The target is phospholipid N-methyltransferase from Actinomycetes.

Target sequence: MPNDKALFLGQFLRSPAIVGAVAPSSRKLAQAVTTPLPESGDPVIVELGPGTGPFTAEIQRRLGGRGHHLAVEINAPMARVLAERYPRVDVVVGDACELPKMLADRGLGQADVIVSGLPWAAFPRALQLRLMSAVTGVLAAGGAFTTFAYVHALPMTTAKRFRRLLTTTFEEVVASRTVWGNLPPAFVYNARRARVRGAEGRAEA

Starting binder sequence: MVDEELIKKVYDFLKKNGIISEDGLDDFVQLIIAEVSDGNTVIFNVFYRSGDEFRKASVFVDKNKITRIVQ

None of these binders has been made or assayed; all structures and binding effects are computed predictions.

## Candidate 1: Ser58Ala

Ser58Ala, in the binder's third strand, is predicted to bind far more tightly than the starting design. Serine rests against target Thr52 and hydrogen-bonds to it, whereas alanine only grazes target Thr52 and Met78. Elsewhere, binder Glu4 gains a backbone hydrogen bond with target Ala21, and binder Lys56 settles against target Glu73. The serine's hydrogen bond may not repay the cost of taking its hydroxyl out of water. This candidate becomes the current lead.

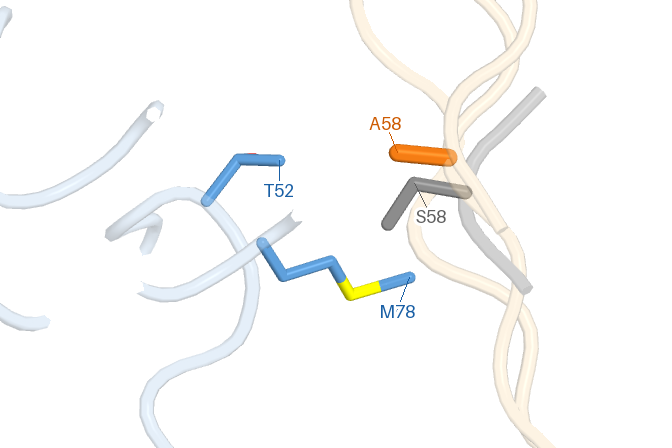
Ser58Ala beside target Thr52 and Met78, with the old side chain in gray, the new one in orange and target residues in blue. Each close-up shows one of several predicted models, with close polar atoms joined by dashes; the text follows the consensus of the predictions, so the two can differ.

## Candidate 2: Ile43Val

Ile43Val, in the second strand, scores about level with the current lead. Both side chains lie against target Thr52, so isoleucine's extra carbon seems dispensable. The backbone bond between binder Glu4 and target Ala21 disappears without an evident penalty. Isoleucine stays.

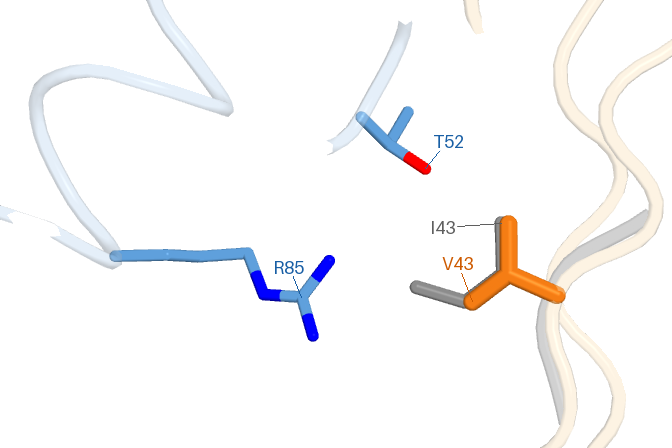
Ile43Val with target Thr52 and Arg85.

## Candidate 3: Gln71Lys

Gln71Lys, at the binder's C-terminus, leaves predicted binding essentially unchanged. Either residue only brushes target Asn75 and Pro77, which probably gives the added charge little to act on. Contacts at the binder's N-terminus rearrange, with some lost, and the change is not kept.

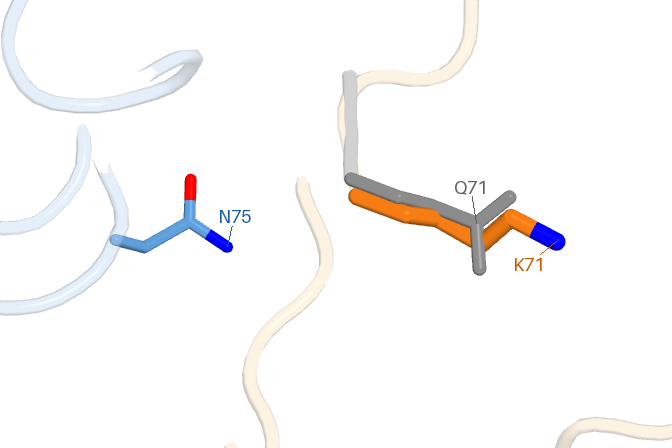
Gln71Lys near target Asn75.

## Candidate 4: Glu35Ala

Glu35Ala, in the first strand, is computed to be strongly unfavorable. Glutamate lies against target Ser25, while the alanine variant cannot be placed reliably on the target. A long polar side chain may be needed here, though there are no dependable new contacts to show why. The current lead stands.

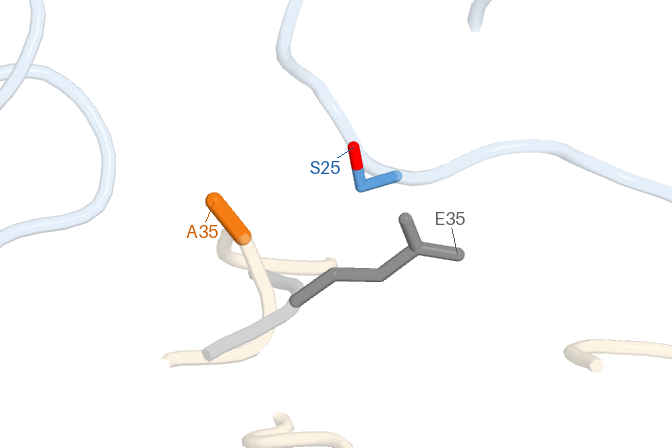
Glu35Ala near target Ser25, with the variant overlaid on the current lead's pose.

## Candidate 5: Arg68Met

Arg68Met, in the fourth strand, scores far below the current lead. Arginine makes only glancing contact with target Val81, yet with methionine the binding arrangement becomes uncertain. So light a contact does not explain so large a loss. Arginine is retained.

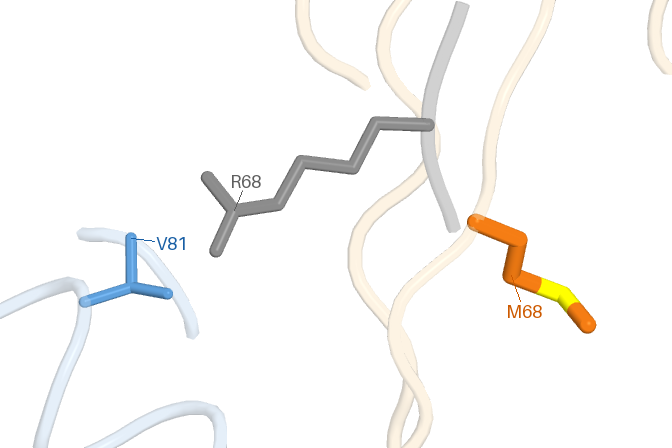
Arg68Met near target Val81, with the variant superimposed on the current lead's pose.

## Candidate 6: Ile33Val

Ile33Val, in the first strand, is predicted to bind more tightly. Valine preserves both the contact with target Ser25 and the backbone hydrogen bonds to target Ser26. Nearby, binder Glu35 gains hydrogen bonds to target Ser25 and Arg85. Binder Asp3 also meets target Val22, while binder Phe54 loses touch with target Pro124.

Both isoleucine and valine branch at the beta carbon, which suits a strand, and the smaller one may let its neighbors settle closer. The change joins Ser58Ala in the current lead.

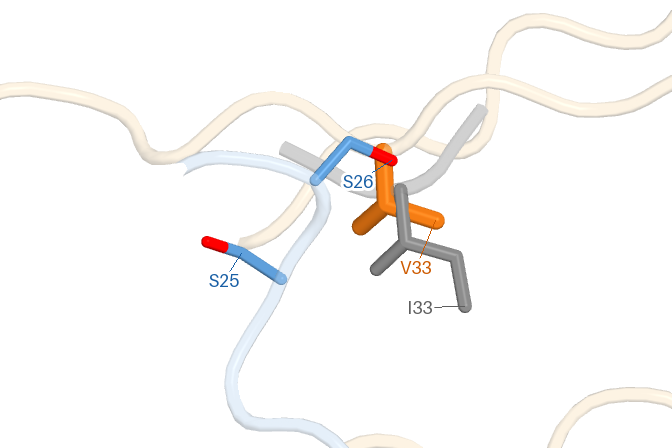
Ile33Val alongside target Ser25 and Ser26.

## Candidate 7: Val33Gln

Val33Gln, at the same position, is predicted to bind far more weakly. Glutamine retains a hydrogen bond from its backbone to target Ser26, but loses the backbone-to-backbone pairing with that residue and the contact with target Ser25. Binder Glu35 also lets go of target Ser25. A flexible polar side chain probably holds this strand in place less well than a beta-branched one, so valine stays.

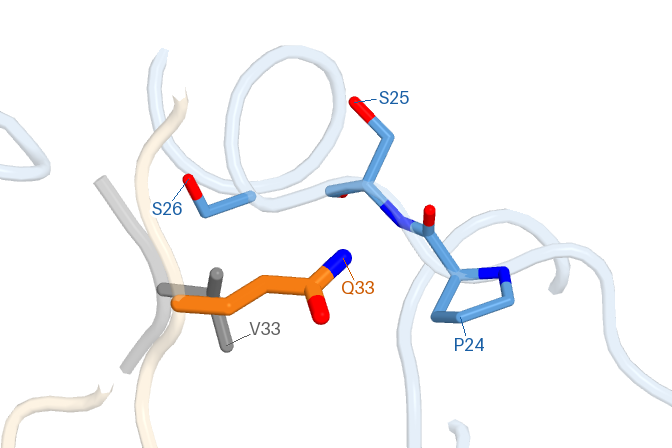
Val33Gln with target Pro24, Ser25 and Ser26.

## Candidate 8: Glu35Phe

Glu35Phe scores far below the current lead. By now this first-strand glutamate hydrogen-bonds to target Ser25, forms a salt bridge with target Arg27 and bonds through its backbone to target Arg85. Phenylalanine yields no trustworthy model of the complex. Since small and large nonpolar replacements both fare badly, the carboxylate is likely what matters, and it is kept.

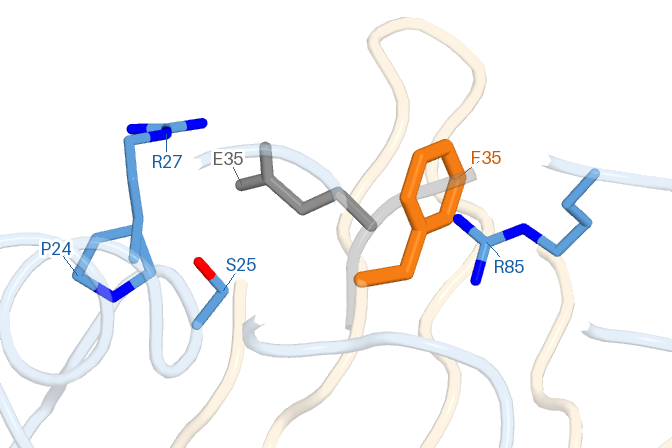
Glu35Phe overlaid on the current lead's pose, with target Pro24, Ser25, Arg27 and Arg85.

## Candidate 9: Asn45His

Asn45His, in the second strand, is computed to be unfavorable. Like asparagine, histidine hydrogen-bonds to the backbone and side chain of target Thr52 and touches target Pro54, but it no longer nestles against the threonine, which binder Phe60 now meets. Binder Met1 also leaves target Val22, Ala23 and Pro24. The ring may fit this loop less snugly than a small amide. The change is dropped.

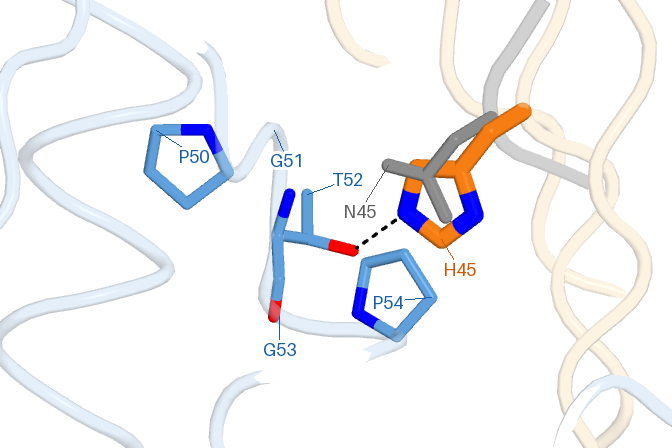
Asn45His beside the target loop from Pro50 to Pro54.

## Candidate 10: Ile32Val

Ile32Val, in the first strand, scores above the current lead. Valine keeps the hydrophobic contacts with target Pro54, Phe55 and Phe148 and gives up the one with target Gly117, while binder Asn45 now reaches target Met78. Isoleucine may slightly overfill this pocket, in which case losing a contact would relieve crowding. The current lead now carries Ser58Ala + Ile33Val + Ile32Val.

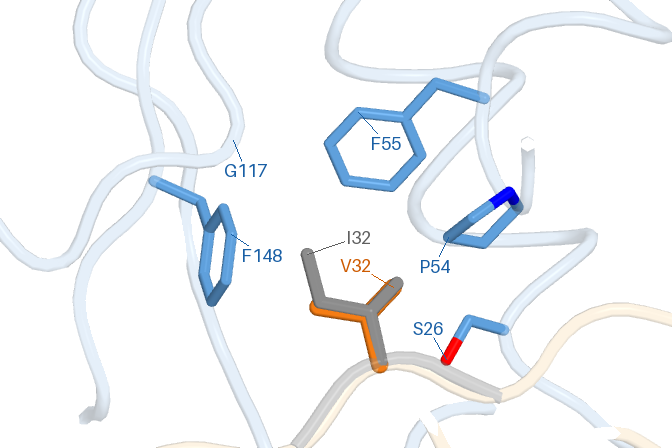
Ile32Val among target Ser26, Pro54, Phe55, Gly117 and Phe148.

## Candidate 11: Leu31Met

With Leu31Met, also in the first strand, the binder is predicted to bind much more weakly. The backbone hydrogen bond to target Tyr150 survives, but the contact with target Leu9 is lost, as are those of binder Met1. Both side chains are hydrophobic, so leucine's branched shape appears to be the important difference. Leucine remains.

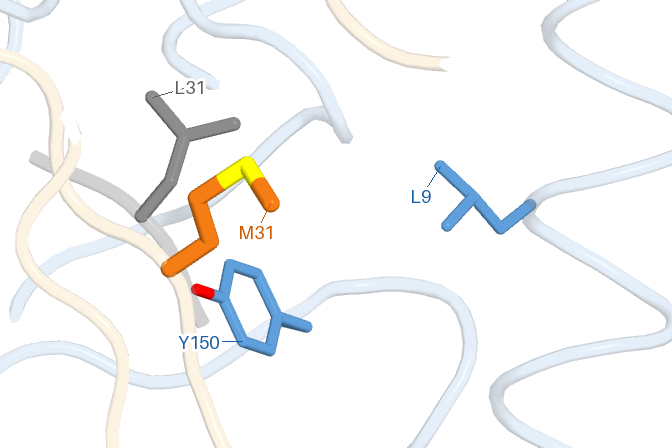
Leu31Met with target Leu9 and Tyr150.

## Candidate 12: Phe54Trp

Phe54Trp, in the third strand, is computed to be highly unfavorable. Tryptophan still lies against target Ala122 and Phe123, but the binder shifts. Binder Val2 loses its backbone pairing with target Ala23, and binder Ile7 leaves target Leu13. New contacts, including binder Phe28 with target Pro119, do not compensate. The larger ring may fit only by displacing the rest of the interface, and it is not adopted.

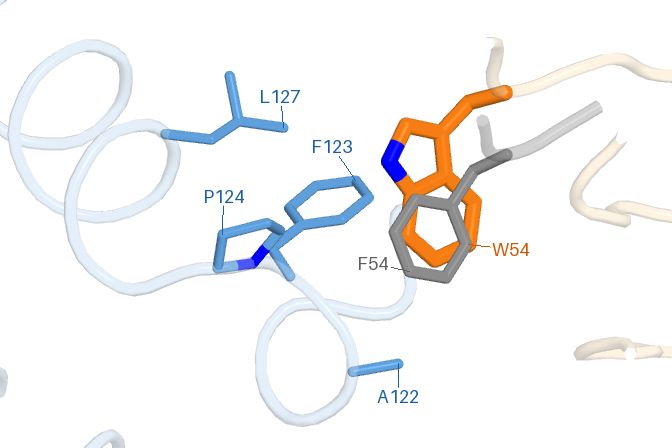
Phe54Trp near target Ala122, Phe123, Pro124 and Leu127.

## Candidate 13: Val32Asn

Val32Asn scores far below the current lead. Asparagine still touches target Pro54 but loses target Phe55 and Phe148, and binder Met1 again disengages. Although close to valine in size, asparagine brings an amide that probably finds poor partners among the aromatic rings. Taken with the isoleucine result, this suggests a pocket suited to a compact, nonpolar residue. Valine is retained.

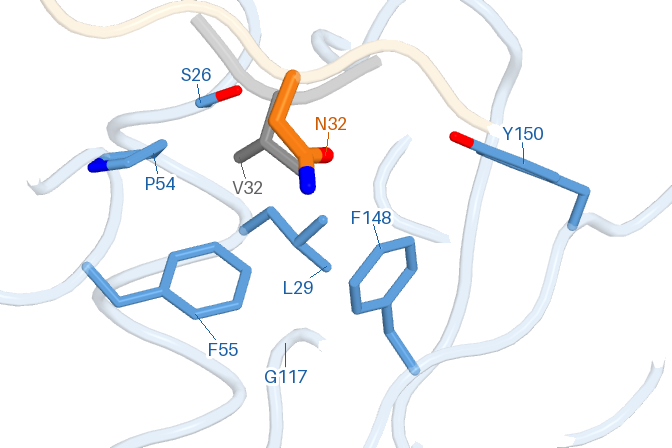
Val32Asn amid target residues including Pro54, Phe55, Phe148 and Tyr150.

## Candidate 14: Leu25Asn

Leu25Asn, in the loop before the first strand, is predicted to bind far more weakly. Leucine sits against Gly10, Leu13 and Arg14 of a target helix, whereas asparagine makes no lasting contact. The binder shifts, bringing its Phe28 against target Pro119 and Ala122 and releasing its Met1. Leucine likely acts as a hydrophobic anchor for the loop, and it stays.

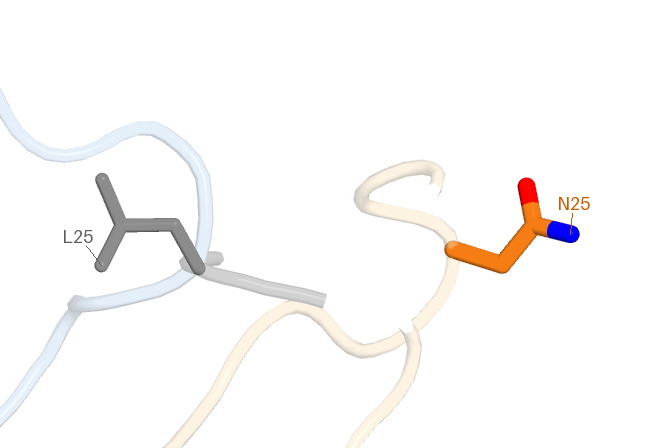
Leu25Asn with the earlier binder overlaid on the new pose, where no target residue is near enough to be drawn.

## Candidate 15: Asp26Glu

Asp26Glu, in the same loop, is computed to be unfavorable. Aspartate rests against target Lys5 and forms a salt bridge with target Arg14. Glutamate loses both and touches target Leu7 instead, while binder Asn45 parts from target Met78. The charge is the same, so the extra methylene probably puts it in a less useful place. The current lead is unchanged.

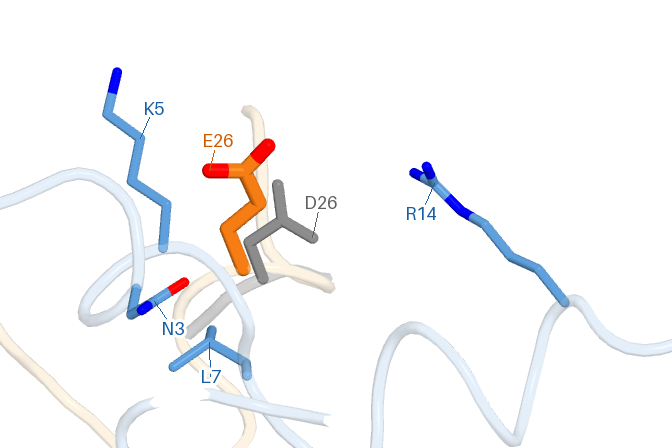
Asp26Glu with target Asn3, Lys5, Leu7 and Arg14.

## Candidate 16: Asn45Glu

Asn45Glu scores far below the current lead. Glutamate keeps the hydrogen bonds to target Thr52 and the contact with target Pro54, but trades target Met78 for Gly51. Binder Asp26 gains a hydrogen bond to target Asn3, and binder Met1 loses its contacts. Burying a charge with no salt bridge may be costly; alongside the histidine result, this points to a small, neutral polar residue. Asparagine stays.

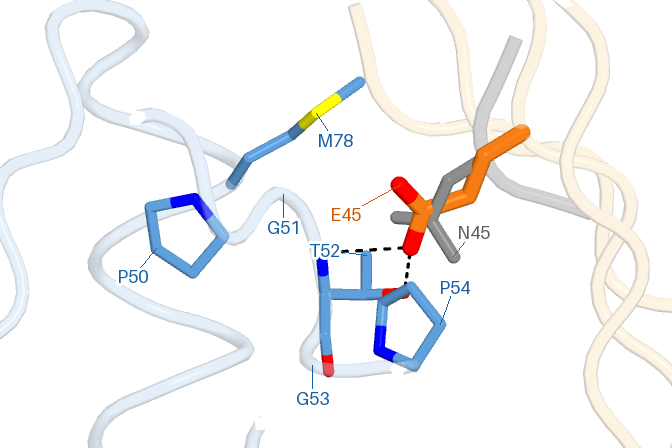
Asn45Glu beside target Met78 and the target loop from Pro50 to Pro54.

## Candidate 17: Phe47Lys

Phe47Lys, in the second strand, is predicted to bind much more weakly. Phenylalanine covers target Leu118 and Pro119, while the lysine variant has no dependable placement on the target. A flexible, charged side chain is presumably a poor substitute for a ring on this nonpolar patch. The change is not kept.

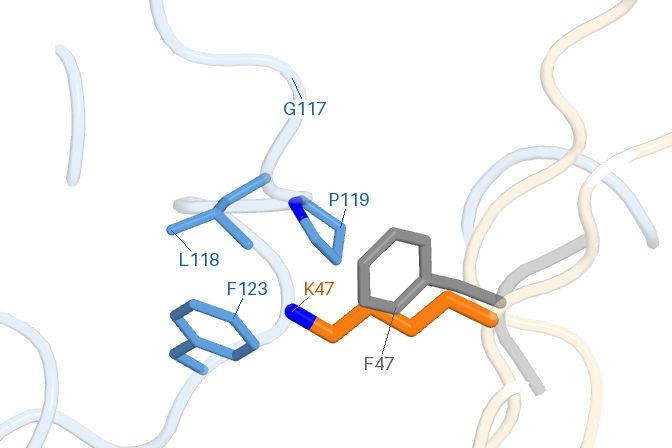
Phe47Lys overlaid on the current lead's pose, with target Gly117, Leu118, Pro119 and Phe123.

## What this target wants from a binder

The best design is candidate 10, Ser58Ala + Ile33Val + Ile32Val. Its interface is modelled with confidence, and it is predicted to bind far more tightly than the starting design.

Final binder sequence: MVDEELIKKVYDFLKKNGIISEDGLDDFVQLVVAEVSDGNTVIFNVFYRSGDEFRKAAVFVDKNKITRIVQ

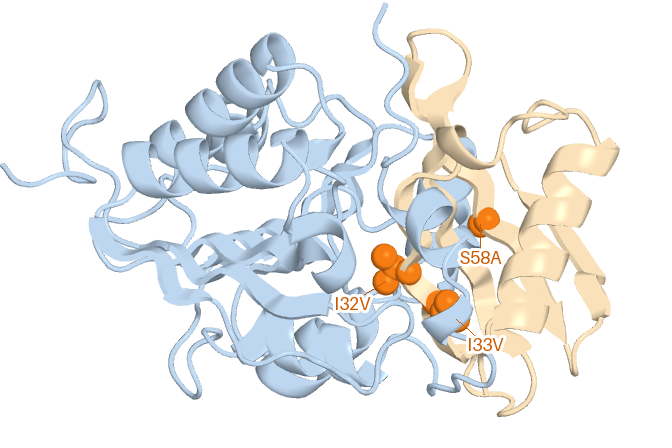
The whole final complex, with the target in pale blue, the binder in pale orange and the side chains changed from the start as orange spheres.

The binder's first strand and the loop before it carry much of the modelled interface, making backbone hydrogen bonds to target Leu9, Gly10, Ser26 and Tyr150. Here the predictions favor leucine at binder positions 25 and 31, against the target helix, and valine at 32 and 33. They also favor binder Asp26 facing target Arg14, and binder Glu35 facing target Ser25 and Arg27.

On the binder's other strands, the predictions favor a neutral amide at 45 for target Thr52, alanine at 58 beside target Met78, and phenylalanine at 47 and 54 for the nonpolar surface around target Pro119 and Phe123. Binder Arg68 is preferred to methionine for unclear reasons, while positions 43 and 71 tolerate the changes tried.

The predictions argue against polar replacements at binder positions 25, 32, 33 and 47, nonpolar ones at 35, and larger side chains at 26, 45 and 54. Even a mild swap such as Leu31Met can be costly. Each favorable change removes just one non-hydrogen atom, suggesting that this surface rewards a close fit without crowding, provided the hydrophobic anchors and salt bridges remain.